An isoleucine on a loop, flanked by a glutamine and a serine, gives this site a greasy landmark in polar surroundings. It belongs to a putative addiction module toxin of the RelE/StbE family from Magnetofaba australis, and the binder is a 112-residue nanobody. Every structure and binding change here is the output of a computational model, and none is measured.

Target sequence, possibly a single domain: MIVKWLDSAIADLAEIRTYIAQDNPDAASMVADRIVQITDHLKDYPNIGKTSQISNARELVIAGIPYKLVYRVTSNTVEILTVFHTSRKPNP

Starting nanobody: EVQLVESGGGLVQAGGSLRLSCVASGISIEGELMAWYRQPPGNERDWVATIHRSLIEYADSVKGRFTVSRDNAKNTLYLQMNSLEPEDTATYYCWDFFGDIWGQGTLVTVSS

The two are predicted to dock like this:
């Protein structure tokens, strides 16, 4: 299994890093590292996210930080579609 | 109130083209994660295409024939459908991921 970040998801992560870094550069790095670390975990446990309304995708709340991932599992790839702050889409 | 309103559906012969519109109100569509879905008669709703920022993805069944675009000034998402086939007959819906809002749909009928 490999992790592939779609260009839109890379842009999402960059925006998150920039937003946090305005007040706390160390926290920005810690949050980004946690997000990347969780995507490595998905290589071993690709089905831990719940089914998303986005077709063929799953959603995962990242423990310890207020962020969610949306990802897709293909034959040998975990594709990261978007990452966002949980306040943008509160759990229904 | 947040609304999505699809339009542009109709009857068209196989090989023809249609352009669908999805006009948003109450939210800005700029950069949003949005999608087109379709529901063929008597069947489940099928994914057609997704747009997020400038990245667009298509279902294999429509790739090369359908094009998504976004006009931020008009707050409108478009689906240009070319080389239509009878299998494209469906009610087409637009959807906004973050707001979890669906439009009411627009019917496309492709005759052979």
């Amino acid at each position: 299994m490999i992790v592939k970040w779609l260009d839109s998801a890379i842009a999402d992560l960059a925006e998150i890093r920039t937003y946090i870094a305005q007040d706390n550069p160390d926290a920005a790095s810690m949050v980004a590292d946690r997000i990347v670390q969780i995507t490595d975990h998905l290589k071993d446990y690709p089905n831990i996210g719940k089914t998303s309304q986005i077709s063929n995708a799953r959603e995962l709340v990242i423990a310890g930080i207020p962020y969610k991932l949306v990802y897709r599992v293909t034959s040998n790839t975990v594709e990261i579609l978007t990452v966002f702050h949980t306040s943008r889409k509160p759990n229904p | 109130e947040v609304q999505l309103v699809e339009s542009g559906g109709g009857l068209v012969q196989a090989g023809g083209s249609l352009r669908l519109s999805c006009v948003a109100s109450g939210i800005s569509i700029e950069g949003e994660l949005m999608a087109w879905y379709r529901q063929p008669p008597g069947n489940e709703r099928d994914w057609v295409a997704t747009i997020h920022r400038s990245l667009i993805e298509y279902a294999d069944s429509v790739k090369g024939r359908f094009t998504v675009s976004r006009d931020n000034a008009k707050n409108t998402l478009y689906l240009q459908m070319n080389s239509l086939e009878p299998e494209d007959t469906a009610t087409y819906y637009c959807w906004d991921f973050f707001g979890d809002i669906w439009g009411q749909g627009t019917l496309v009928t492709v005759s052979s």

Residues are numbered sequentially along each chain, not by an antibody scheme. The isoleucine is the target's Ile54, and the site also takes in strands bearing Glu59, Arg72, Thr82 and Phe84 and a helix bearing Ser8, Asp12 and Glu15. Each mutant is made from, and compared with, the working design: the best so far.

## Mutant 1: positions 57 and 97

Glu57→Leu/Phe97→His, scored against the target: a large predicted loss in affinity. In the starting binder, Glu57 of CDR2 forms a salt bridge with target Arg72, while Phe97 of CDR3 lies against target Ile54, Glu59, Phe84 and Lys89. The mutant cannot be placed reliably. It gives up both a charge and a hydrophobic ring, and either could be responsible.

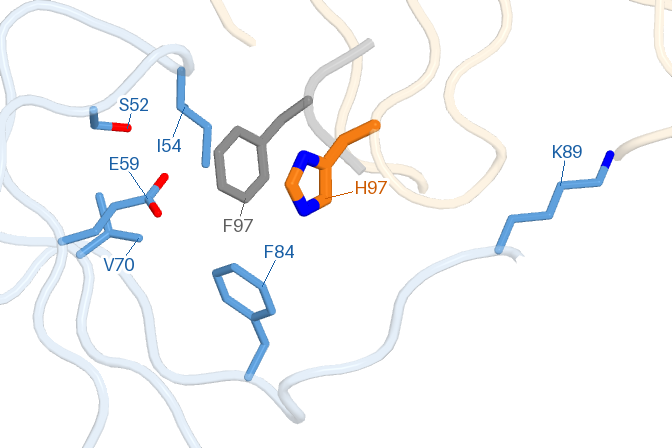
Phe97→His, with the old side chain gray, the new one orange, and target residues including Ile54, Glu59 and Phe84 blue. These views use one predicted model apiece and draw its polar contacts as dashes; only those that persist from model to model count as bonds in the text.

## Mutant 2: position 53

Swap: Arg53→Leu. Predicted effect on the binder's hold: much looser. This CDR2 arginine forms salt bridges with Asp12 and Glu15 on the target helix and hydrogen-bonds to the backbone of target Ser8. Leucine's side chain can do neither, which probably explains why no convincing complex emerges.

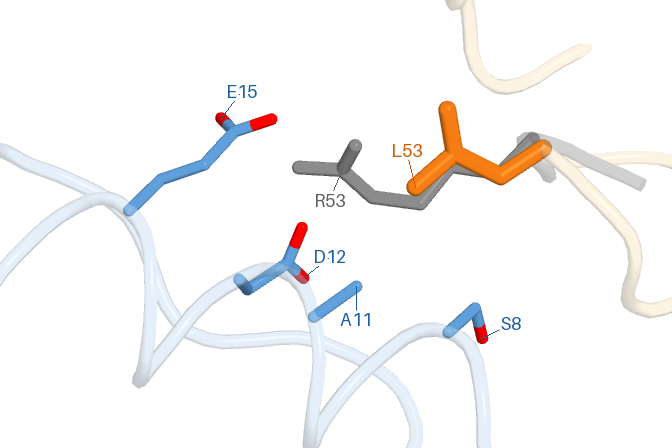
Arg53→Leu laid onto the earlier pose, beside target Ser8, Ala11, Asp12 and Glu15.

## Mutant 3: positions 52 and 97

The His52→Lys/Phe97→His mutant is expected to bind less tightly than the working design. In CDR2, lysine trades histidine's hydrogen bond to target Ser8 for a salt bridge to Asp12 and hydrogen bonds to Thr82 and the Val83 backbone. The binder's His97, however, keeps only target Phe84 among its former partners. The new polar contacts may not repay that lost packing, though the swaps cannot be judged separately.

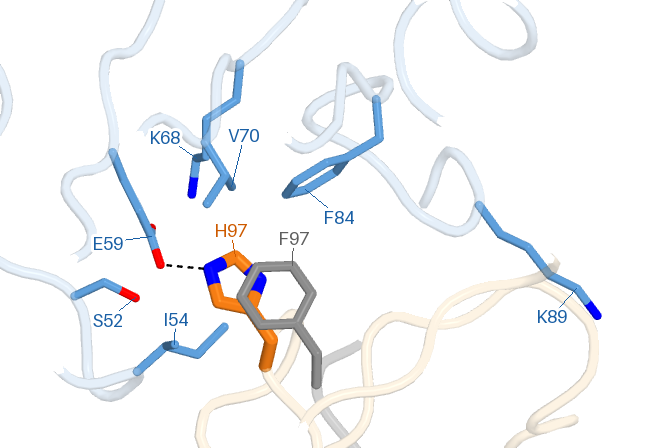
Phe97→His near target Ile54, Glu59, Phe84 and Lys89.

## Mutant 4: positions 57 and 98

Glu57→Trp/Phe98→Asp brings a large drop in computed affinity. Tryptophan cannot form the salt bridge to target Arg72, and aspartate replaces a CDR3 ring that rested against target Phe84 and Arg88. With no dependable pose to inspect, neither swap can be singled out.

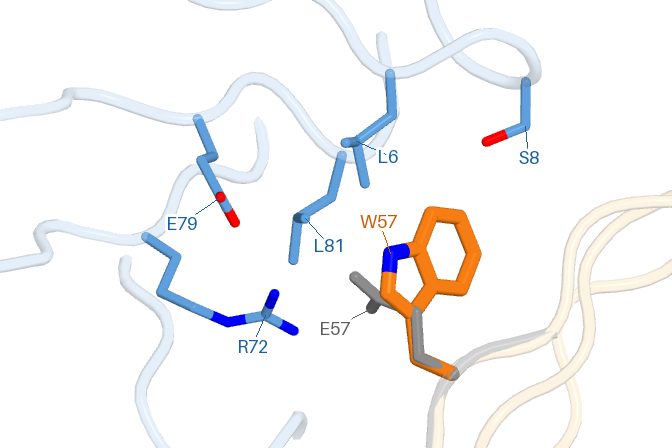
Glu57→Trp superimposed on the earlier pose, near target Leu6, Arg72 and Glu79.

## Mutant 5: positions 97 and 98

Swaps: Phe97→Trp/Phe98→Val. Modelled hold on the target: far looser. Both original CDR3 rings touch target Phe84; one now grows while the other shrinks to a branched stub. The binding arrangement becomes uncertain, suggesting that hydrophobic character alone is not enough and shape matters too.

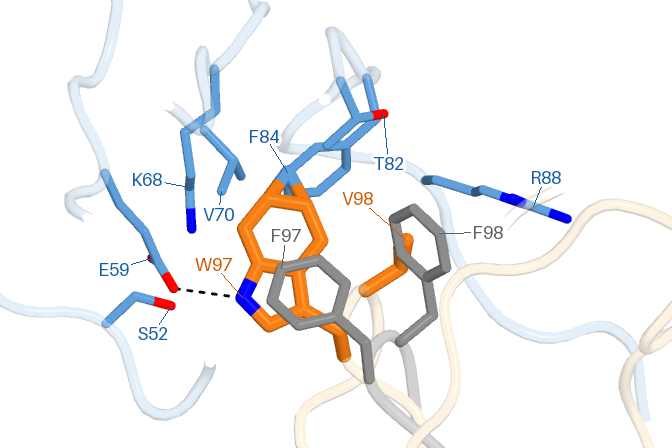
Phe97→Trp/Phe98→Val near target Glu59, Val70, Phe84 and Arg88.

## Mutant 6: position 100

Taken alone, Asp100→Asn is predicted to bind much less tightly than the working design. The CDR3 aspartate hydrogen-bonds to target Gln53, and the mutant finds no trustworthy placement. Asparagine is similar in size and can also hydrogen-bond, so that contact hardly explains the result. The charge may matter, perhaps to the loop's own shape.

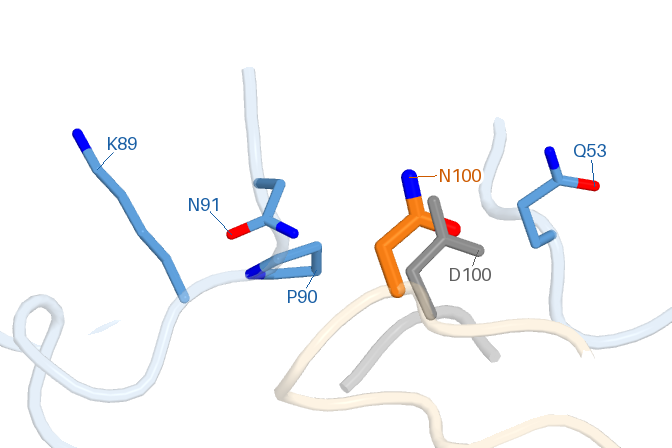
Asp100→Asn with target Gln53, Lys89, Pro90 and Asn91.

## Mutant 7: position 98

Phe98→Met, scored against the target: a steep loss in predicted affinity. A flexible chain replaces the flat ring that lay against target Phe84 and Arg88, and the model no longer settles on a complex. Methionine seems a poor substitute in this setting, but that does not show that a ring is required.

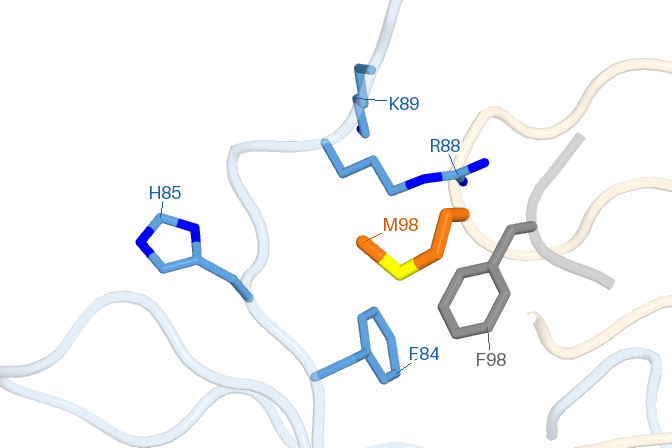
Phe98→Met beside target Phe84, His85, Arg88 and Lys89.

## Mutant 8: position 32

Swap: Glu32→Asp. Expected effect on the hold: neither tighter nor looser. The CDR1 glutamate only grazes target Arg88, whereas aspartate forms a salt bridge with it. Meanwhile, the binder's framework Tyr37 loses a hydrogen bond to the backbone of target Ser55. The two changes may cancel, and Glu32 stays.

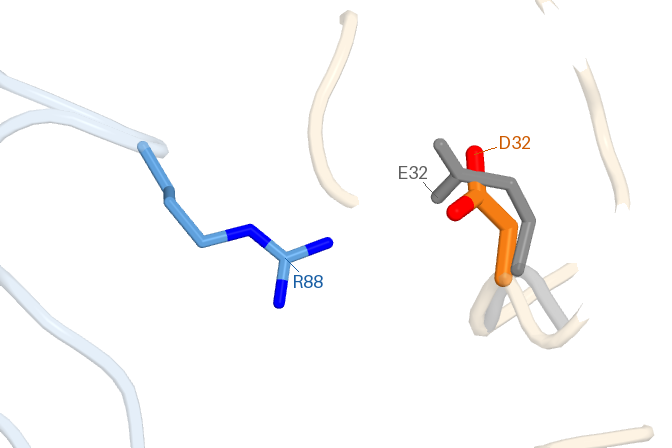
Glu32→Asp beside target Arg88.

## Mutant 9: positions 32 and 52

The Glu32→Trp/His52→Ser mutant is predicted to bind far more weakly than the working design. It puts a bulky ring where an acid approached target Arg88, and removes the histidine that lay against target Ser8 and Thr82. Crowding or a gap could be the cause, but the pose is too uncertain to say.

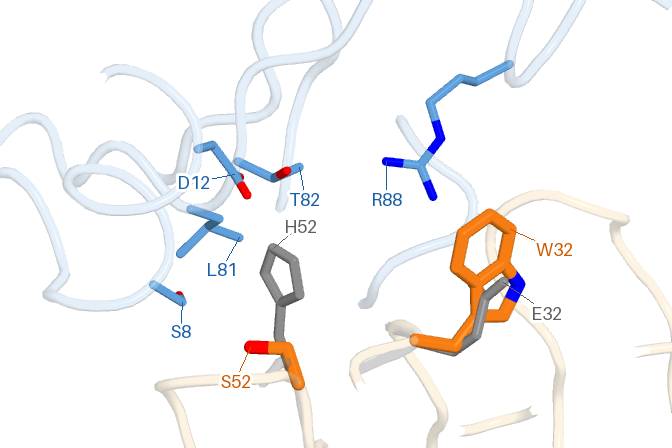
Glu32→Trp/His52→Ser laid onto the earlier pose, with target Ser8, Asp12, Thr82 and Arg88.

## Mutant 10: positions 57 and 98

Glu57→Val/Phe98→Tyr gives a large computed loss in affinity. Tyrosine preserves the ring that met target Phe84 and Arg88, but valine cannot pair with target Arg72, and no reliable complex forms. All three hydrophobic replacements for the binder's Glu57 fare badly, which hints that the acid matters, although each comes with a second swap.

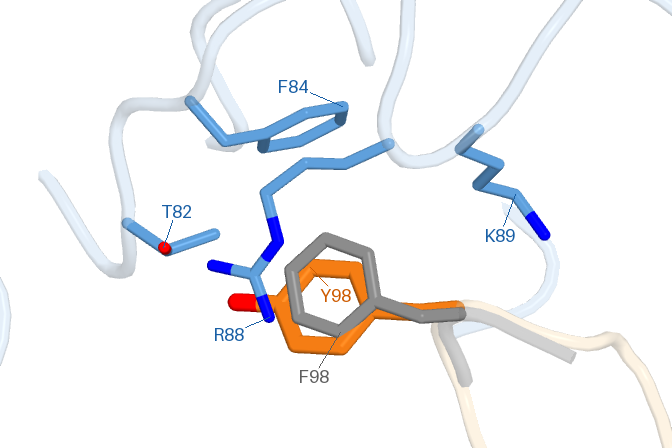
Phe98→Tyr superimposed on the earlier pose, near target Thr82, Phe84, Arg88 and Lys89.

## Mutant 11: position 97

Swap: Phe97→Tyr. Predicted effect on the hold: tighter. The ring still lies against target Ile54, Phe84 and Lys89, and the backbone hydrogen bond to Lys89 survives. The added hydroxyl now hydrogen-bonds to target Glu59, which phenylalanine could only touch. Giving that carboxylate a partner without sacrificing packing is the likely benefit. This mutant becomes the working design.

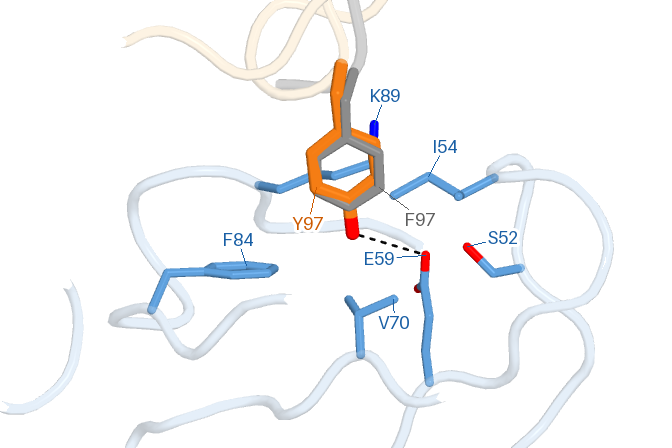
Phe97→Tyr among target Ser52, Ile54, Glu59, Val70 and Phe84.

## Mutant 12: position 57

On its own, Glu57→Asp is expected to bind less tightly than the working design. Aspartate keeps the salt bridge to target Arg72, but the binder's His52 loses its hydrogen bond to target Ser8. The shorter side chain may tug CDR2 out of position in this background. Glu57 stays.

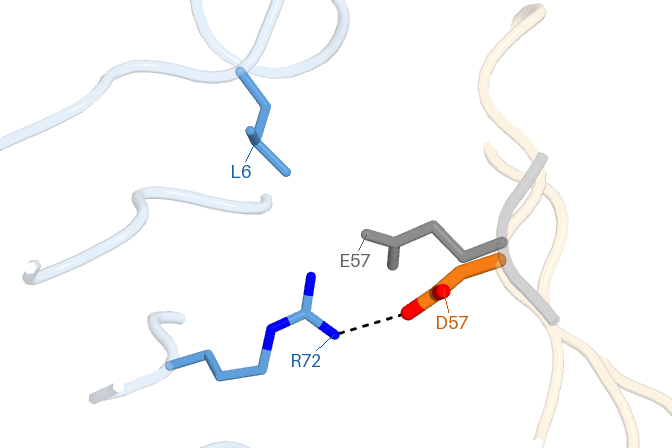
Glu57→Asp near target Leu6 and Arg72.

## Mutant 13: positions 33 and 98

Leu33→Met/Phe98→Asn, scored against the target: a predicted gain in affinity. In CDR1, methionine keeps leucine's contacts with target Ile54 and Thr82. Asparagine still touches target Phe84 but lets go of Arg88.

The pose shifts. The binder's His52 gains a hydrogen bond to target Asp12, and its Val2 reaches target Arg88. Lost are the binder's hydrogen bonds from His52 and Arg53 to target Ser8, and a salt bridge its Glu32 had by now formed with target Arg88. The gain may come from this reseating, and neither swap can claim it alone. Both enter the working design.

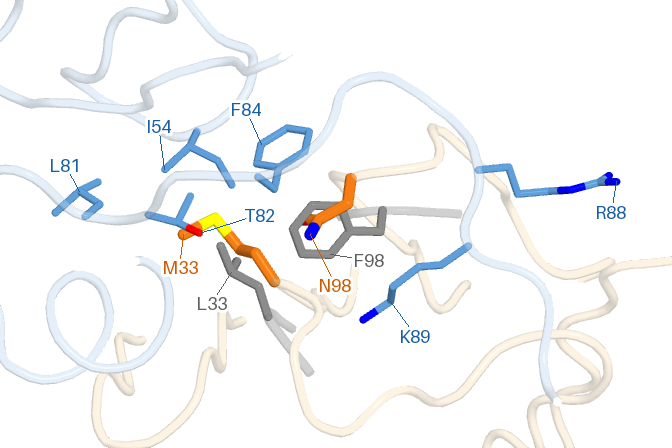
Leu33→Met/Phe98→Asn with target Ile54, Thr82, Phe84 and Arg88.

## Mutant 14: position 95

Swap: Trp95→Gln. Modelled hold: essentially unchanged. The CDR3 tryptophan lies against target Gln53 and Ile54, while glutamine makes no lasting contact. The binder's framework Trp47 picks up Ile54, which may offset the loss. The working design keeps Trp95.

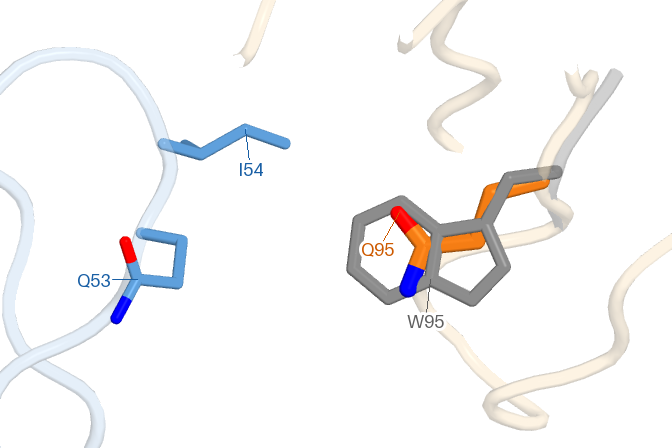
Trp95→Gln beside target Gln53 and Ile54.

## Mutant 15: positions 57 and 98

The Glu57→Asp/Asn98→Tyr mutant is predicted to bind less tightly than the working design. Aspartate retains the salt bridge to target Arg72. Tyrosine keeps target Phe84 and adds contact with Arg88, a hydrogen bond to Thr82 and a backbone hydrogen bond with Lys89. The binder's Glu32 regains target Arg88, but its Val2 loses that residue, and its Tyr97 loses a hydrogen bond it had acquired to target Ser52. The contacts do not clearly explain the decline: a busier interface need not be a better one.

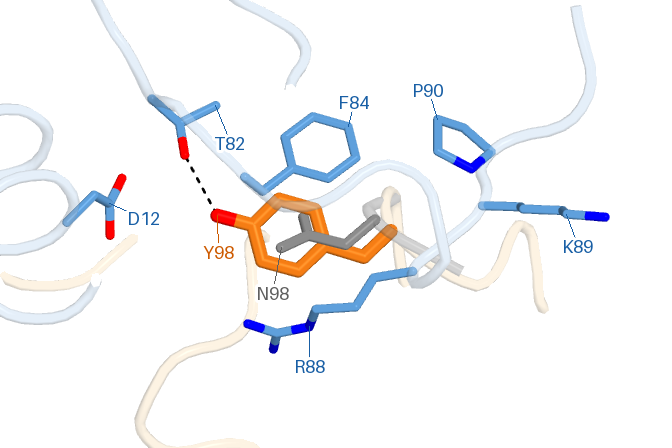
Asn98→Tyr near target Thr82, Phe84, Arg88 and Lys89.

## Mutant 16: positions 57 and 95

Glu57→Asp/Trp95→Gln yields a gain in computed affinity. Aspartate holds target Arg72 and now also hydrogen-bonds to target Ser55. Glutamine only brushes target Ile54, which the binder's Trp47 again takes up. The binder's Val2 loses target Arg88, and its Tyr37 loses a hydrogen bond to the backbone of target Gln53.

Singly, the glutamine was neutral and the aspartate, in an earlier background, was unfavorable. Removing the bulky tryptophan may let the target loop settle where the shorter acid can reach it. Both swaps are carried forward.

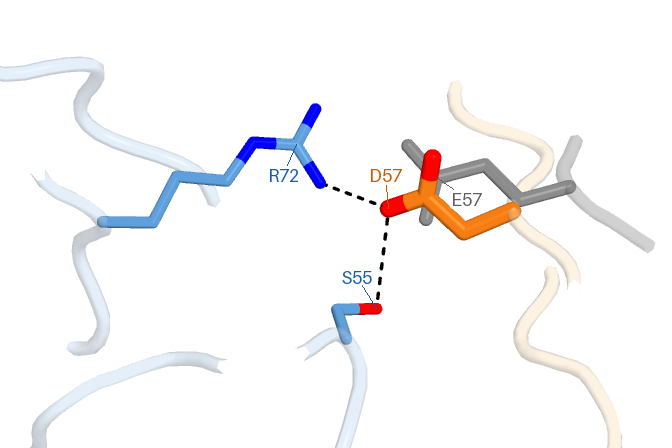
Glu57→Asp with target Ser55 and Arg72.

## Mutant 17: position 35

Swap: Ala35→Ile. Predicted effect on the hold: about the same. The CDR1 alanine already touches target Ile54, and isoleucine reaches no new partner. Extra hydrophobic bulk appears to be tolerated without reward, so Ala35 stays.

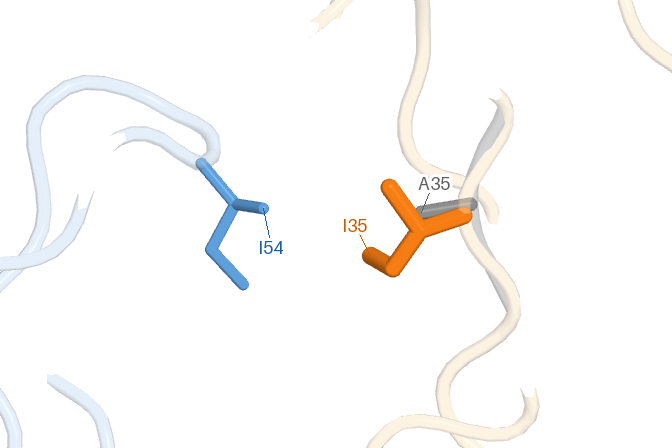
Ala35→Ile against target Ile54.

## Mutant 18: positions 52 and 100

The His52→Tyr/Asp100→Thr mutant is expected to bind much less tightly than the working design, and it cannot be positioned with confidence. The histidine hydrogen-bonds to both target Asp12 and Thr82, an arrangement the longer tyrosine is unlikely to copy. The binder's Asp100 no longer has a stable target partner, yet replacing it was costly before, so either swap could be the cause.

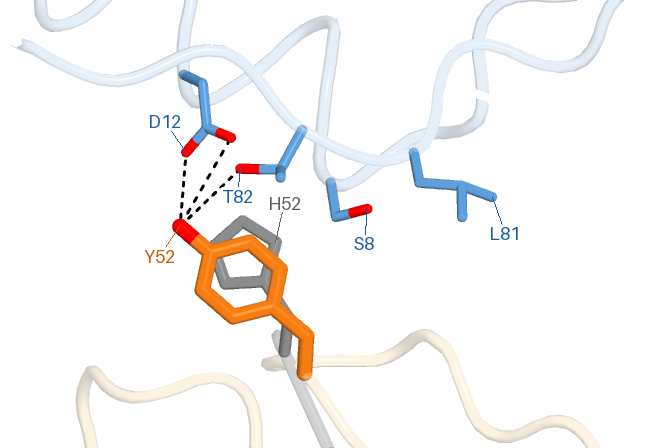
His52→Tyr near target Ser8, Asp12, Leu81 and Thr82.

## The resulting design

The best design is mutant 16, carrying Leu33→Met/Glu57→Asp/Trp95→Gln/Phe97→Tyr/Phe98→Asn. It is predicted to bind far better than the starting nanobody, and its interface is modelled with confidence.

Final sequence: EVQLVESGGGLVQAGGSLRLSCVASGISIEGEMMAWYRQPPGNERDWVATIHRSLIDYADSVKGRFTVSRDNAKNTLYLQMNSLEPEDTATYYCQDYNGDIWGQGTLVTVSS

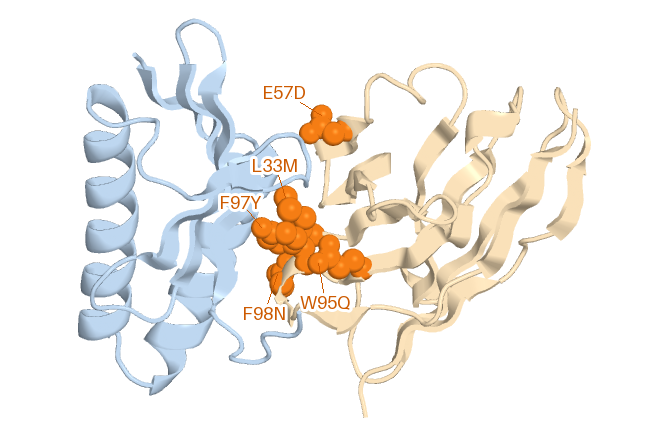
The whole final complex, with the target pale blue, the binder pale orange and the side chains that differ from the start as orange spheres.

## What this target wants

The predictions favor hydrophobic cover for target Ile54, supplied here by the binder's Met33, Ala35, Trp47, Thr50 and Tyr97. At binder position 97 they favor tyrosine, whose ring meets target Ile54, Val70 and Phe84 while its hydroxyl bonds to Ser52 and Glu59. Histidine and tryptophan there appear only in poorer double mutants.

Around this core, they favor complementary polar groups in CDR2: arginine at 53 for target Asp12 and Glu15, histidine at 52 for target Asp12 and Thr82, and an acid at 57 for target Arg72. Aspartate at 57 is favored only together with Gln95, where it also reaches target Ser55. Likewise, Asn98 against target Phe84 is supported only alongside Met33.

The predictions argue against leucine at binder position 53, methionine at 98 and asparagine at 100. On the weaker evidence of paired swaps, they also discourage hydrophobic residues at 57 and replacing His52. Added bulk at 35 and closer contact with target Arg88 bring no predicted benefit in themselves.